# Reshaping a minibinder against NapF

A proline sat in a loop at the site we are about to explore, offering a rigid, nonpolar ring and a backbone with no amide hydrogen to donate. It belonged to our target, the ferredoxin-type protein NapF from Ferrimonas, or possibly one domain of it.

The target sequence was: MARSPLWRRASGRKAQVMRMPHLVSEEEFVDGCTRCHQCLSSCETGVIVIGDGGFPELDFDKAECSFCGQCAAACGEPLFRDSEQSPWPYRVALDDTCLTLQGIECRSCADACELAAISFKPSIGISHPILSAACNGCGACLSRCPSQSLSLQIPKEPVHD

The 94-residue minibinder began as: SHYHLVAAKKLPNGNIKLYMESYDDNREFLFGIEVEKKEGYARAKAEILAIYEEDGEEVEKEAEVDLDFPKRGLSVQSIHDRHLEEAKRRLGLN

Here is the predicted structure of the unmutated complex.
């Protein structure tokens, strides 16, 4: 039996288009980007890929952002904000497909987080992940989530740090 | 055992569907597993496709494996391992 088209669709999880950290507004970026792809070539993790219209975007399926600043350093256009400012407002968010919310044990997101921004409380039953203000939005946990239940979103209430 | 959880989806009926693949003894196994929470246990209904080469030809075999799991210790690893073991038994691939 051939693989069904459903499995192909199920394997593709897409977030909203995200650009590099410290970037100017989307309008300014699209107007000023020369599509030279020096940012992609300089990216230490490989998170920068070529997106729609030839504009660079981030793909967290296989890589995370290390906030190294190489993309800003490589860009020949005034498209990046001051590196002393917050890189971006994105923080990880969890949806209801999380295996622990379905009664299946899992800790993969906490194991992937170098900042310890994801924790599990001791529990008699299955514990659920708790997301904290320590998250910097690097995206390392996204590809490690076996149910693809994590995404980067701008919090409704700002998270300190 | 070595597996890859390709995707998980919450179905309209509230159950979760797991899509997995794994390799065992040079055979590829594809899993579509619907997990339903019951009172005191979970039921996992799996459709499993085994794909491998035998005498230079590609062979595909299919099995349906329904297993019950205790709530305690339910994991993707345990769901995968028990379904793979039973599929191999039913398909004569031990």
């Amino acid at each position: 039996m051939a693989r069904s088209p459903l499995w192909r669709r199920a394997s593709g999880r897409k977030a909203q288009v995200m650009r590099m950290p410290h970037l100017v507004s989307e309008e300014e970026f699209v107007d000023g980007c020369t599509r030279c792809h020096q940012c992609l070539s300089s990216c230490e993790t490989g998170v920068i890929v070529i997106g729609d219209g030839g504009f660079p975007e981030l793909d967290f399926d296989k890589a995370e952002c290390s906030f190294c600043g190489q993309c800003a350093a490589a860009c020949g256009e005034p498209l990046f904000r001051d590196s002393e400012q917050s890189p971006w407002p994105y923080r990880v968010a969890l949806d209801d497909t999380c295996l622990t919310l379905q009664g299946i044990e899992c800790r993969s997101c906490a194991d992937a987080c170098e900042l310890a921004a994801i924790s599990f409380k001791p529990s008699i039953g299955i514990s659920h992940p708790i997301l904290s203000a320590a998250c910097n939005g690097c995206g390392a946990c996204l590809s490690r989530c076996p149910s693809q239940s994590l995404s980067l979103q701008i919090p409704k209430e700002p998270v300190h740090d | 055992s070595h597996y890859h959880l390709v995707a998980a989806k919450k179905l309209p009926n509230g159950n979760i569907k797991l899509y997995m693949e794994s390799y065992d003894d040079n055979r590829e196994f594809l899993f579509g597993i619907e997990v339903e929470k019951k009172e005191g246990y979970a039921r996992a209904k799996a459709e499993i496709l085994a794909i491998y080469e035998e005498d230079g030809e590609e062979v595909e075999k299919e099995a349906e494996v329904d297993l019950d799991f205790p709530k305690r210790g339910l994991s993707v690893q345990s769901i995968h391992d028990r379904h793979l073991e039973e599929a191999k038994r039913r398909l004569g691939l031990n």

All the structures and binding changes here came from computation, not experiment. Each step was compared with the parent sequence, the best design up to that point. Mutations always refer to the binder.

## L5F

We began with L5, in the binder's first strand. The starting design had no reliable placement on NapF, so this leucine had no contacts we could assign.

With phenylalanine there, computed binding went up, and L5F entered the parent sequence. Yet F5 made no consistent contact with the target, so the contacts did not explain the gain.

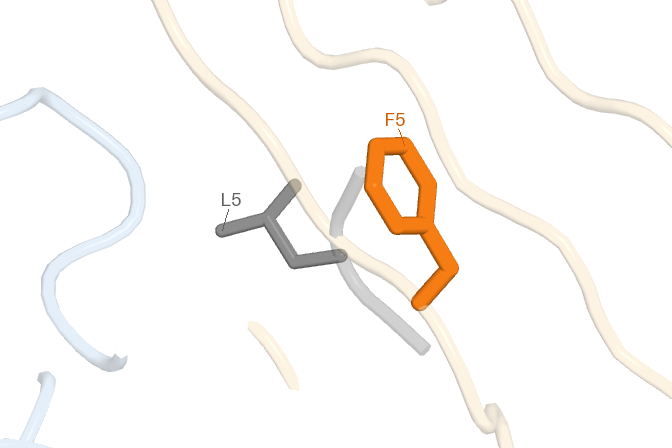
L5F with the old binder overlaid on the new pose, the old side chain gray and the new one orange; target residues, blue in these close-ups, are too distant to appear. In every panel, a dashed line is a polar contact in that particular model; only those that persist from model to model count as bonds in the text.

## G73S

G73 lay in a binder loop, just grazing the target's E105. Serine lowered computed binding, and the parent stayed as it was.

The variant had no dependable pose. Glycine permits backbone angles that other residues find costly, and this loop may have needed that freedom.

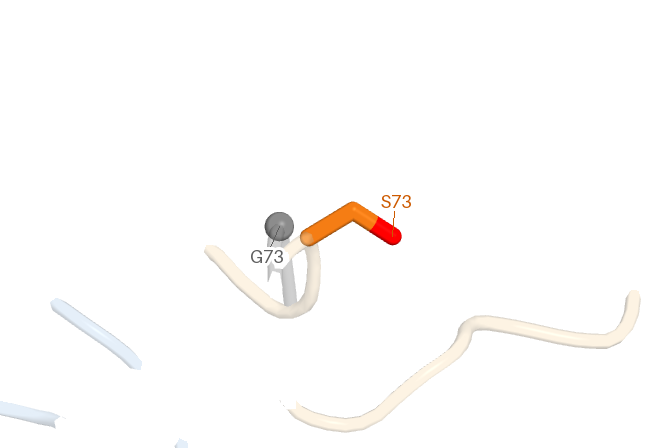
G73S overlaid on the parent's pose, with no target residue near enough to draw.

## A8K/L74W

A8, in the first strand, nestled against the target's L99, P146 and S147, and shared a backbone hydrogen bond with P146. L74, in the loop, rested on the target's I104 and paired its backbone with that of E105.

Computed binding fell sharply, and the pair was dropped. No convincing complex emerged. Either larger side chain could have crowded the interface, but this step could not separate them.

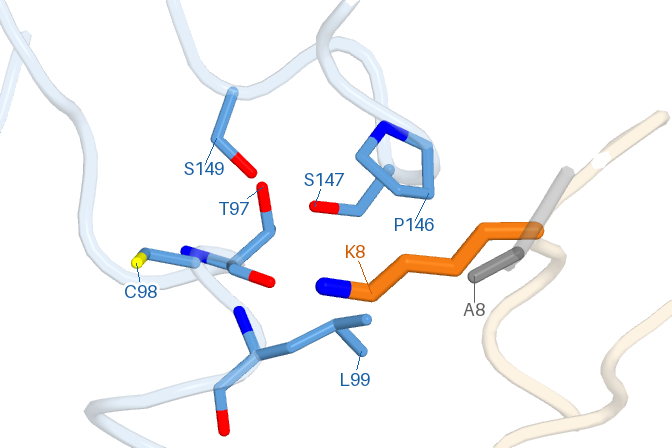
A8K overlaid on the parent's pose, near target T97, L99, P146 and S147.

## A8Q

Next, A8 alone was changed, replacing the methyl group beside the target's L99, P146 and S147 with glutamine. Computed binding went down a long way, so alanine stayed.

The binder could no longer be placed with confidence. Glutamine is uncharged, which suggested that extra length or polarity was enough to disturb this spot.

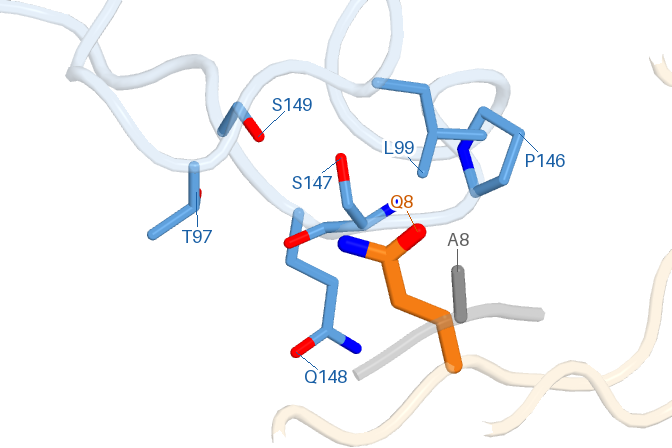
A8Q overlaid on the parent's pose, near target L99, P146, S147 and Q148.

## V6W

Two positions back along the strand, V6 leaned on the target's P146. Tryptophan brought a steep drop in computed binding and was not kept.

The pose became uncertain. Aromatic rings often stack well on proline, but this one may have been too big for the space valine had filled.

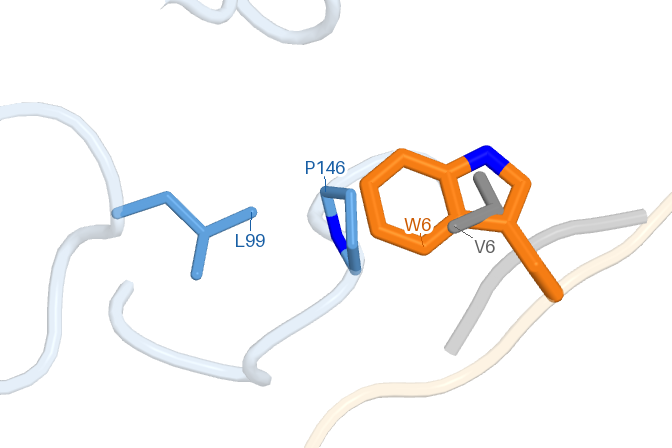
V6W overlaid on the parent's pose, beside target L99 and P146.

## V6S

The same valine, with its contact to the target's P146, was then exchanged for serine. Computed binding went down, and V6 remained.

Again there was no trustworthy pose. Serine offers less nonpolar surface and favors strands less than valine does. Together, the two substitutions suggested a need for a compact hydrophobic side chain.

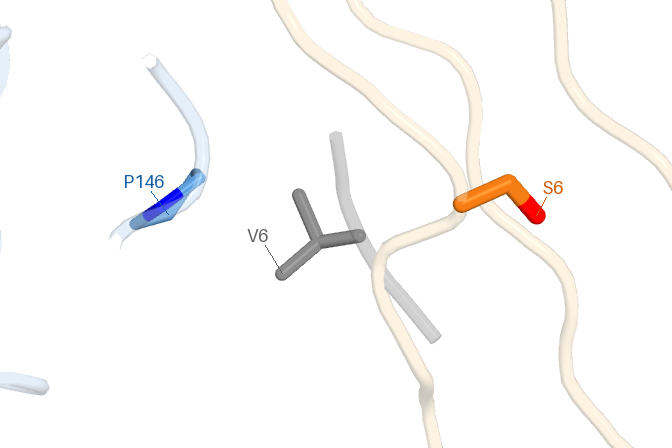
V6S overlaid on the parent's pose, beside target P146.

## L74K

Back in the loop, L74 covered the target's I104 and held a backbone hydrogen bond to E105. With lysine, computed binding dropped heavily, leaving the parent unchanged.

No settled arrangement was found. One might have expected lysine to suit the neighboring glutamate, but leucine's side chain had faced isoleucine, and a charged group was probably a poor partner for that surface.

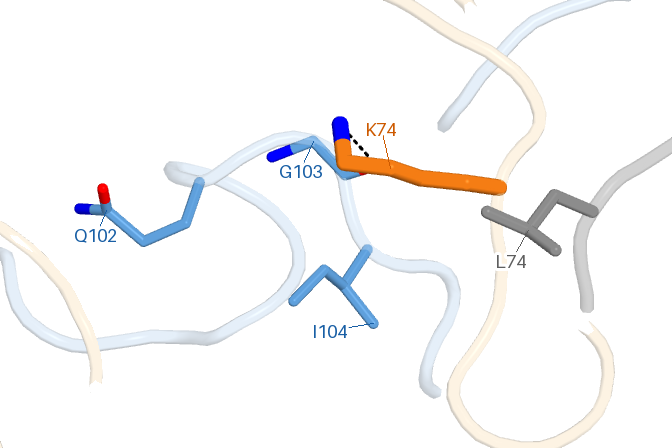
L74K with target Q102, G103 and I104.

## A8E

This step put glutamate in place of A8, where the binder's strand met the target's L99, P146 and S147. The result was a large fall in computed binding, and the mutation was discarded.

The model gave no firm pose. Burying a carboxylate here would likely be costly, on top of finding room for it.

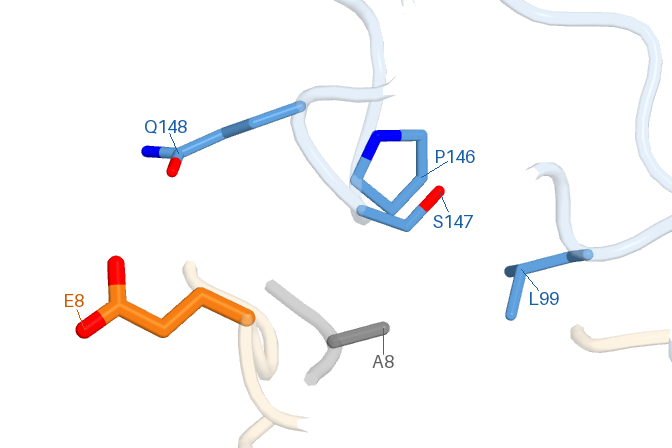
A8E overlaid on the parent's pose, near target L99, P146, S147 and Q148.

## A8Y

Tyrosine offered an aromatic ring to the same target residues that A8 touched, L99, P146 and S147. Computed binding went far down, and alanine was retained.

This complex was also unresolved. The replacements at position 8 differed in chemistry but were all larger than alanine, making lack of space the simplest inference.

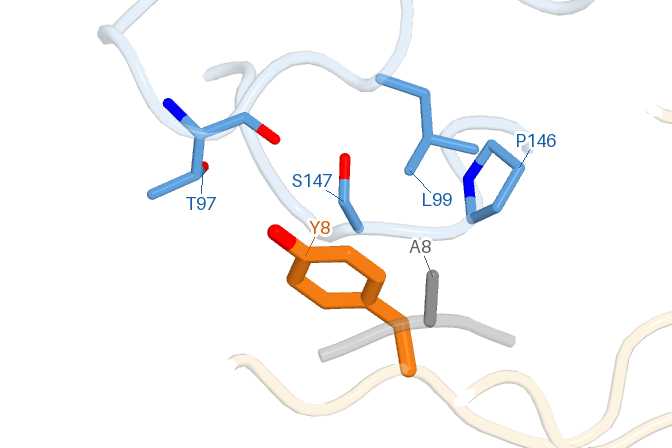
A8Y overlaid on the parent's pose, near target T97, L99, P146 and S147.

## K10Y/E21L

K10, in the first strand, only brushed the target's Q102. E21, in the second strand, had no lasting contact with NapF.

Computed binding rose, and both mutations joined the parent sequence. Y10 lay against the target's T97 and Q102 and formed a hydrogen bond to the T97 backbone, while L21 still made no regular contact. The pose shifted, with the binder's I16 trading the target's I104 for L99. Tyrosine's ring and hydroxyl offered a plausible explanation, although this step alone could not divide the credit.

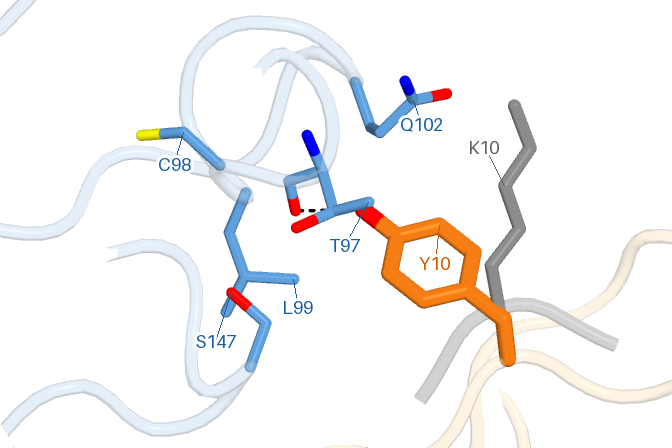
K10Y with target T97, L99, Q102 and S147.

## L18F

L18, in the second strand, only just reached the target's L99. Phenylalanine raised computed binding and was carried forward.

F18 made contact with both L99 and I104. Its broader ring probably spanned a hydrophobic patch that leucine had left partly uncovered.

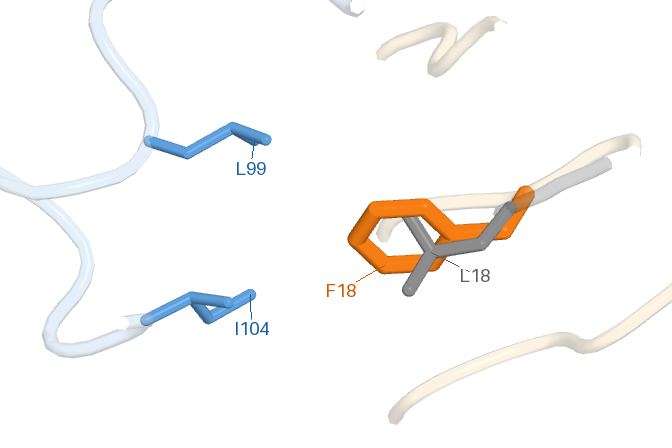
L18F with target L99 and I104.

## F18M/K37Q

F18 now bridged the target's L99 and I104, while K37, in the third strand, formed a hydrogen bond to the target's Q102. Changing both sent computed binding sharply down, and neither change was kept.

M18 still touched I104 but lost L99, and Q37 bonded to the backbone of Q102. Thinner hydrophobic coverage, the altered hydrogen bond or the lost charge could each have contributed.

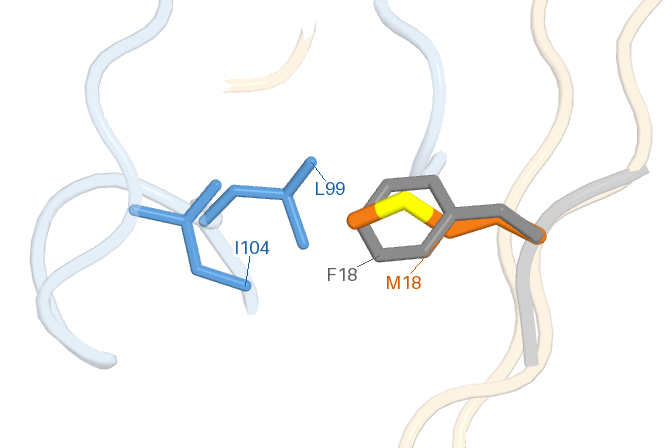
F18M with target L99 and I104.

## Y10K

Y10 rested against the target's T97 and Q102 and bonded to the T97 backbone. Restoring lysine, with L21 left in place, cut computed binding severely, so tyrosine stayed.

K10 merely skimmed the target's D96 and T97, and the pose moved. The binder's F5 picked up P146, A8 gained Q148 and I16 gained T97. However, V6 lost P146, and A8 lost both L99 and its backbone bond to P146. This reversal isolated position 10 and suggested that tyrosine helped hold the whole strand in place.

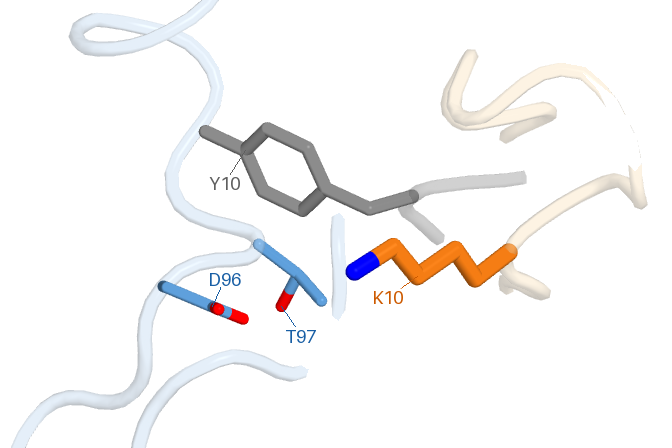
Y10K with the old binder overlaid on the new pose, beside target D96 and T97.

## K37E/S75V

K37 supplied its hydrogen bond to the target's Q102, and S75, in the loop, sat against the target's E105. Down went computed binding, by a wide margin, and the parent was retained.

The variant had no reliable pose. Glutamate reversed the charge at position 37, while valine put a nonpolar branch beside an acidic residue. Either might have been responsible.

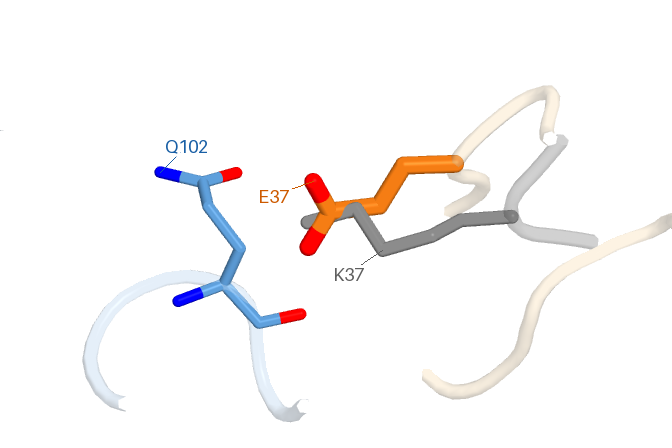
K37E overlaid on the parent's pose, beside target Q102.

## A8Y on the updated parent

Tyrosine was tried again at A8, now with Y10, F18 and L21 present. The alanine still touched the target's L99, P146 and S147 and kept its backbone bond to P146.

Computed binding plunged, and A8 stayed. Once more no pose was convincing, so the intervening mutations had apparently opened no room for a ring.

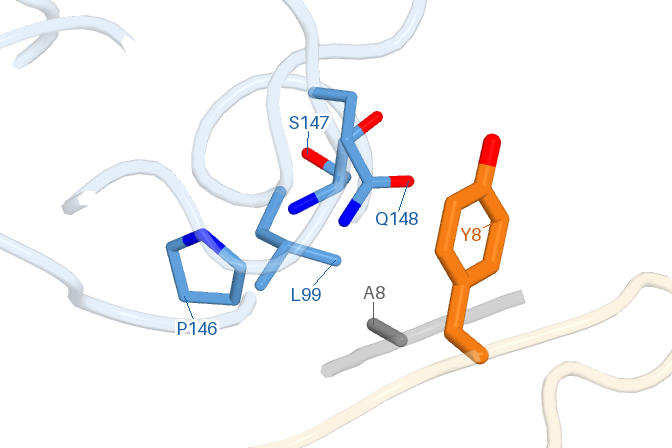
A8Y overlaid on the updated parent's pose, near target L99, P146, S147 and Q148.

## Y10W

Here tryptophan replaced Y10, which contacted the target's T97 and Q102 and bonded to the T97 backbone. Computed binding went down substantially, and the mutation was set aside.

W10 preserved those interactions, but others disappeared. The binder's A8 lost L99, I16 lost Q102, and K37 lost its hydrogen bond to Q102. The larger ring seemed to keep its own contacts at its neighbors' expense.

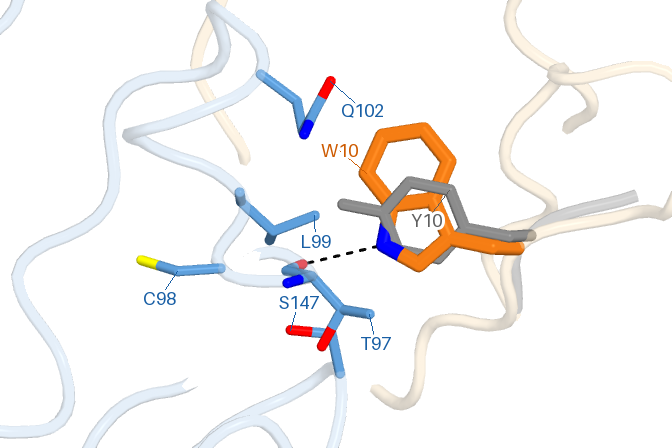
Y10W with target T97, L99, Q102 and S147.

## A7L

A7, in the first strand, lightly touched the target's P146 and Q148. With leucine, computed binding stayed about level, and the parent was kept.

L7 did settle against Q148. Neighboring side chains in a strand point in opposite directions, which may explain why position 7 had room that position 8 lacked.

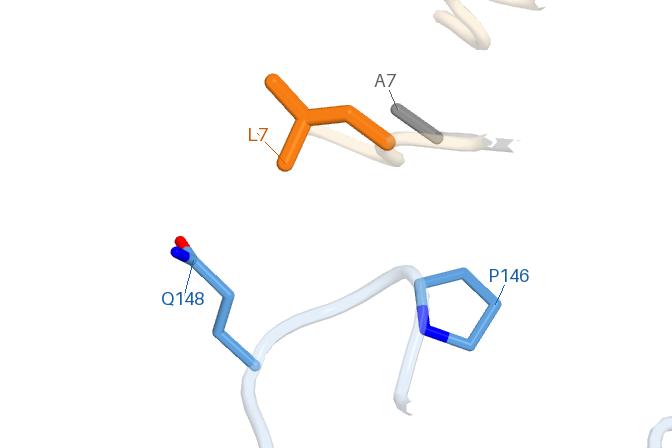
A7L with target P146 and Q148.

## The resulting design and its interface

The best design was L5F/K10Y/L18F/E21L, with a confidently modelled interface and computed binding far above that of the start.

Its sequence was: SHYHFVAAKYLPNGNIKFYMLSYDDNREFLFGIEVEKKEGYARAKAEILAIYEEDGEEVEKEAEVDLDFPKRGLSVQSIHDRHLEEAKRRLGLN

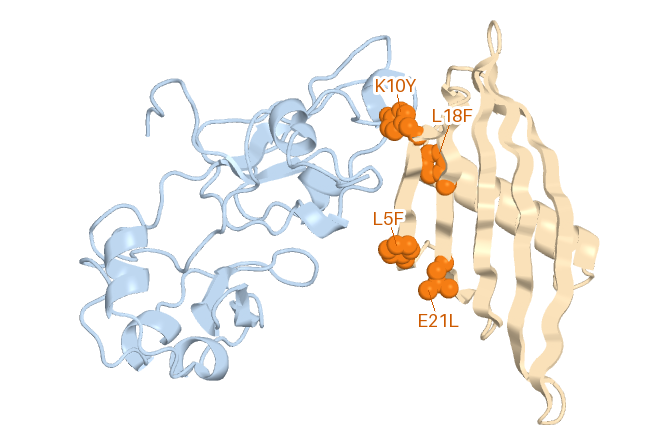
The final complex, with the target pale blue, the binder pale orange and side chains that differ from the start as orange spheres.

So what did NapF want from a binder? Around the target's P146, the predictions favored a close-fitting strand, with compact, hydrophobic valine at position 6 and tiny alanine at position 8, bonded backbone to backbone. They favored tyrosine at 10, against the target's T97 and Q102, and phenylalanine at 18, across L99 and I104. The binder's I16 and K37 completed this face, though neither was mutated alone.

Beside the target's I104, E105 and C106, the predictions favored keeping glycine at 73 and leucine at 74. The binder's S75 lay against E105, and V76 touched C106 and joined L74 in backbone bonding to E105.

The changes to avoid, by these predictions, were anything larger at 8, a bulky or small polar residue at 6, serine at 73, lysine at 74, and lysine or tryptophan at 10. Added bulk was favored where it reached uncovered target surface and left the neighboring strand and loop contacts largely intact.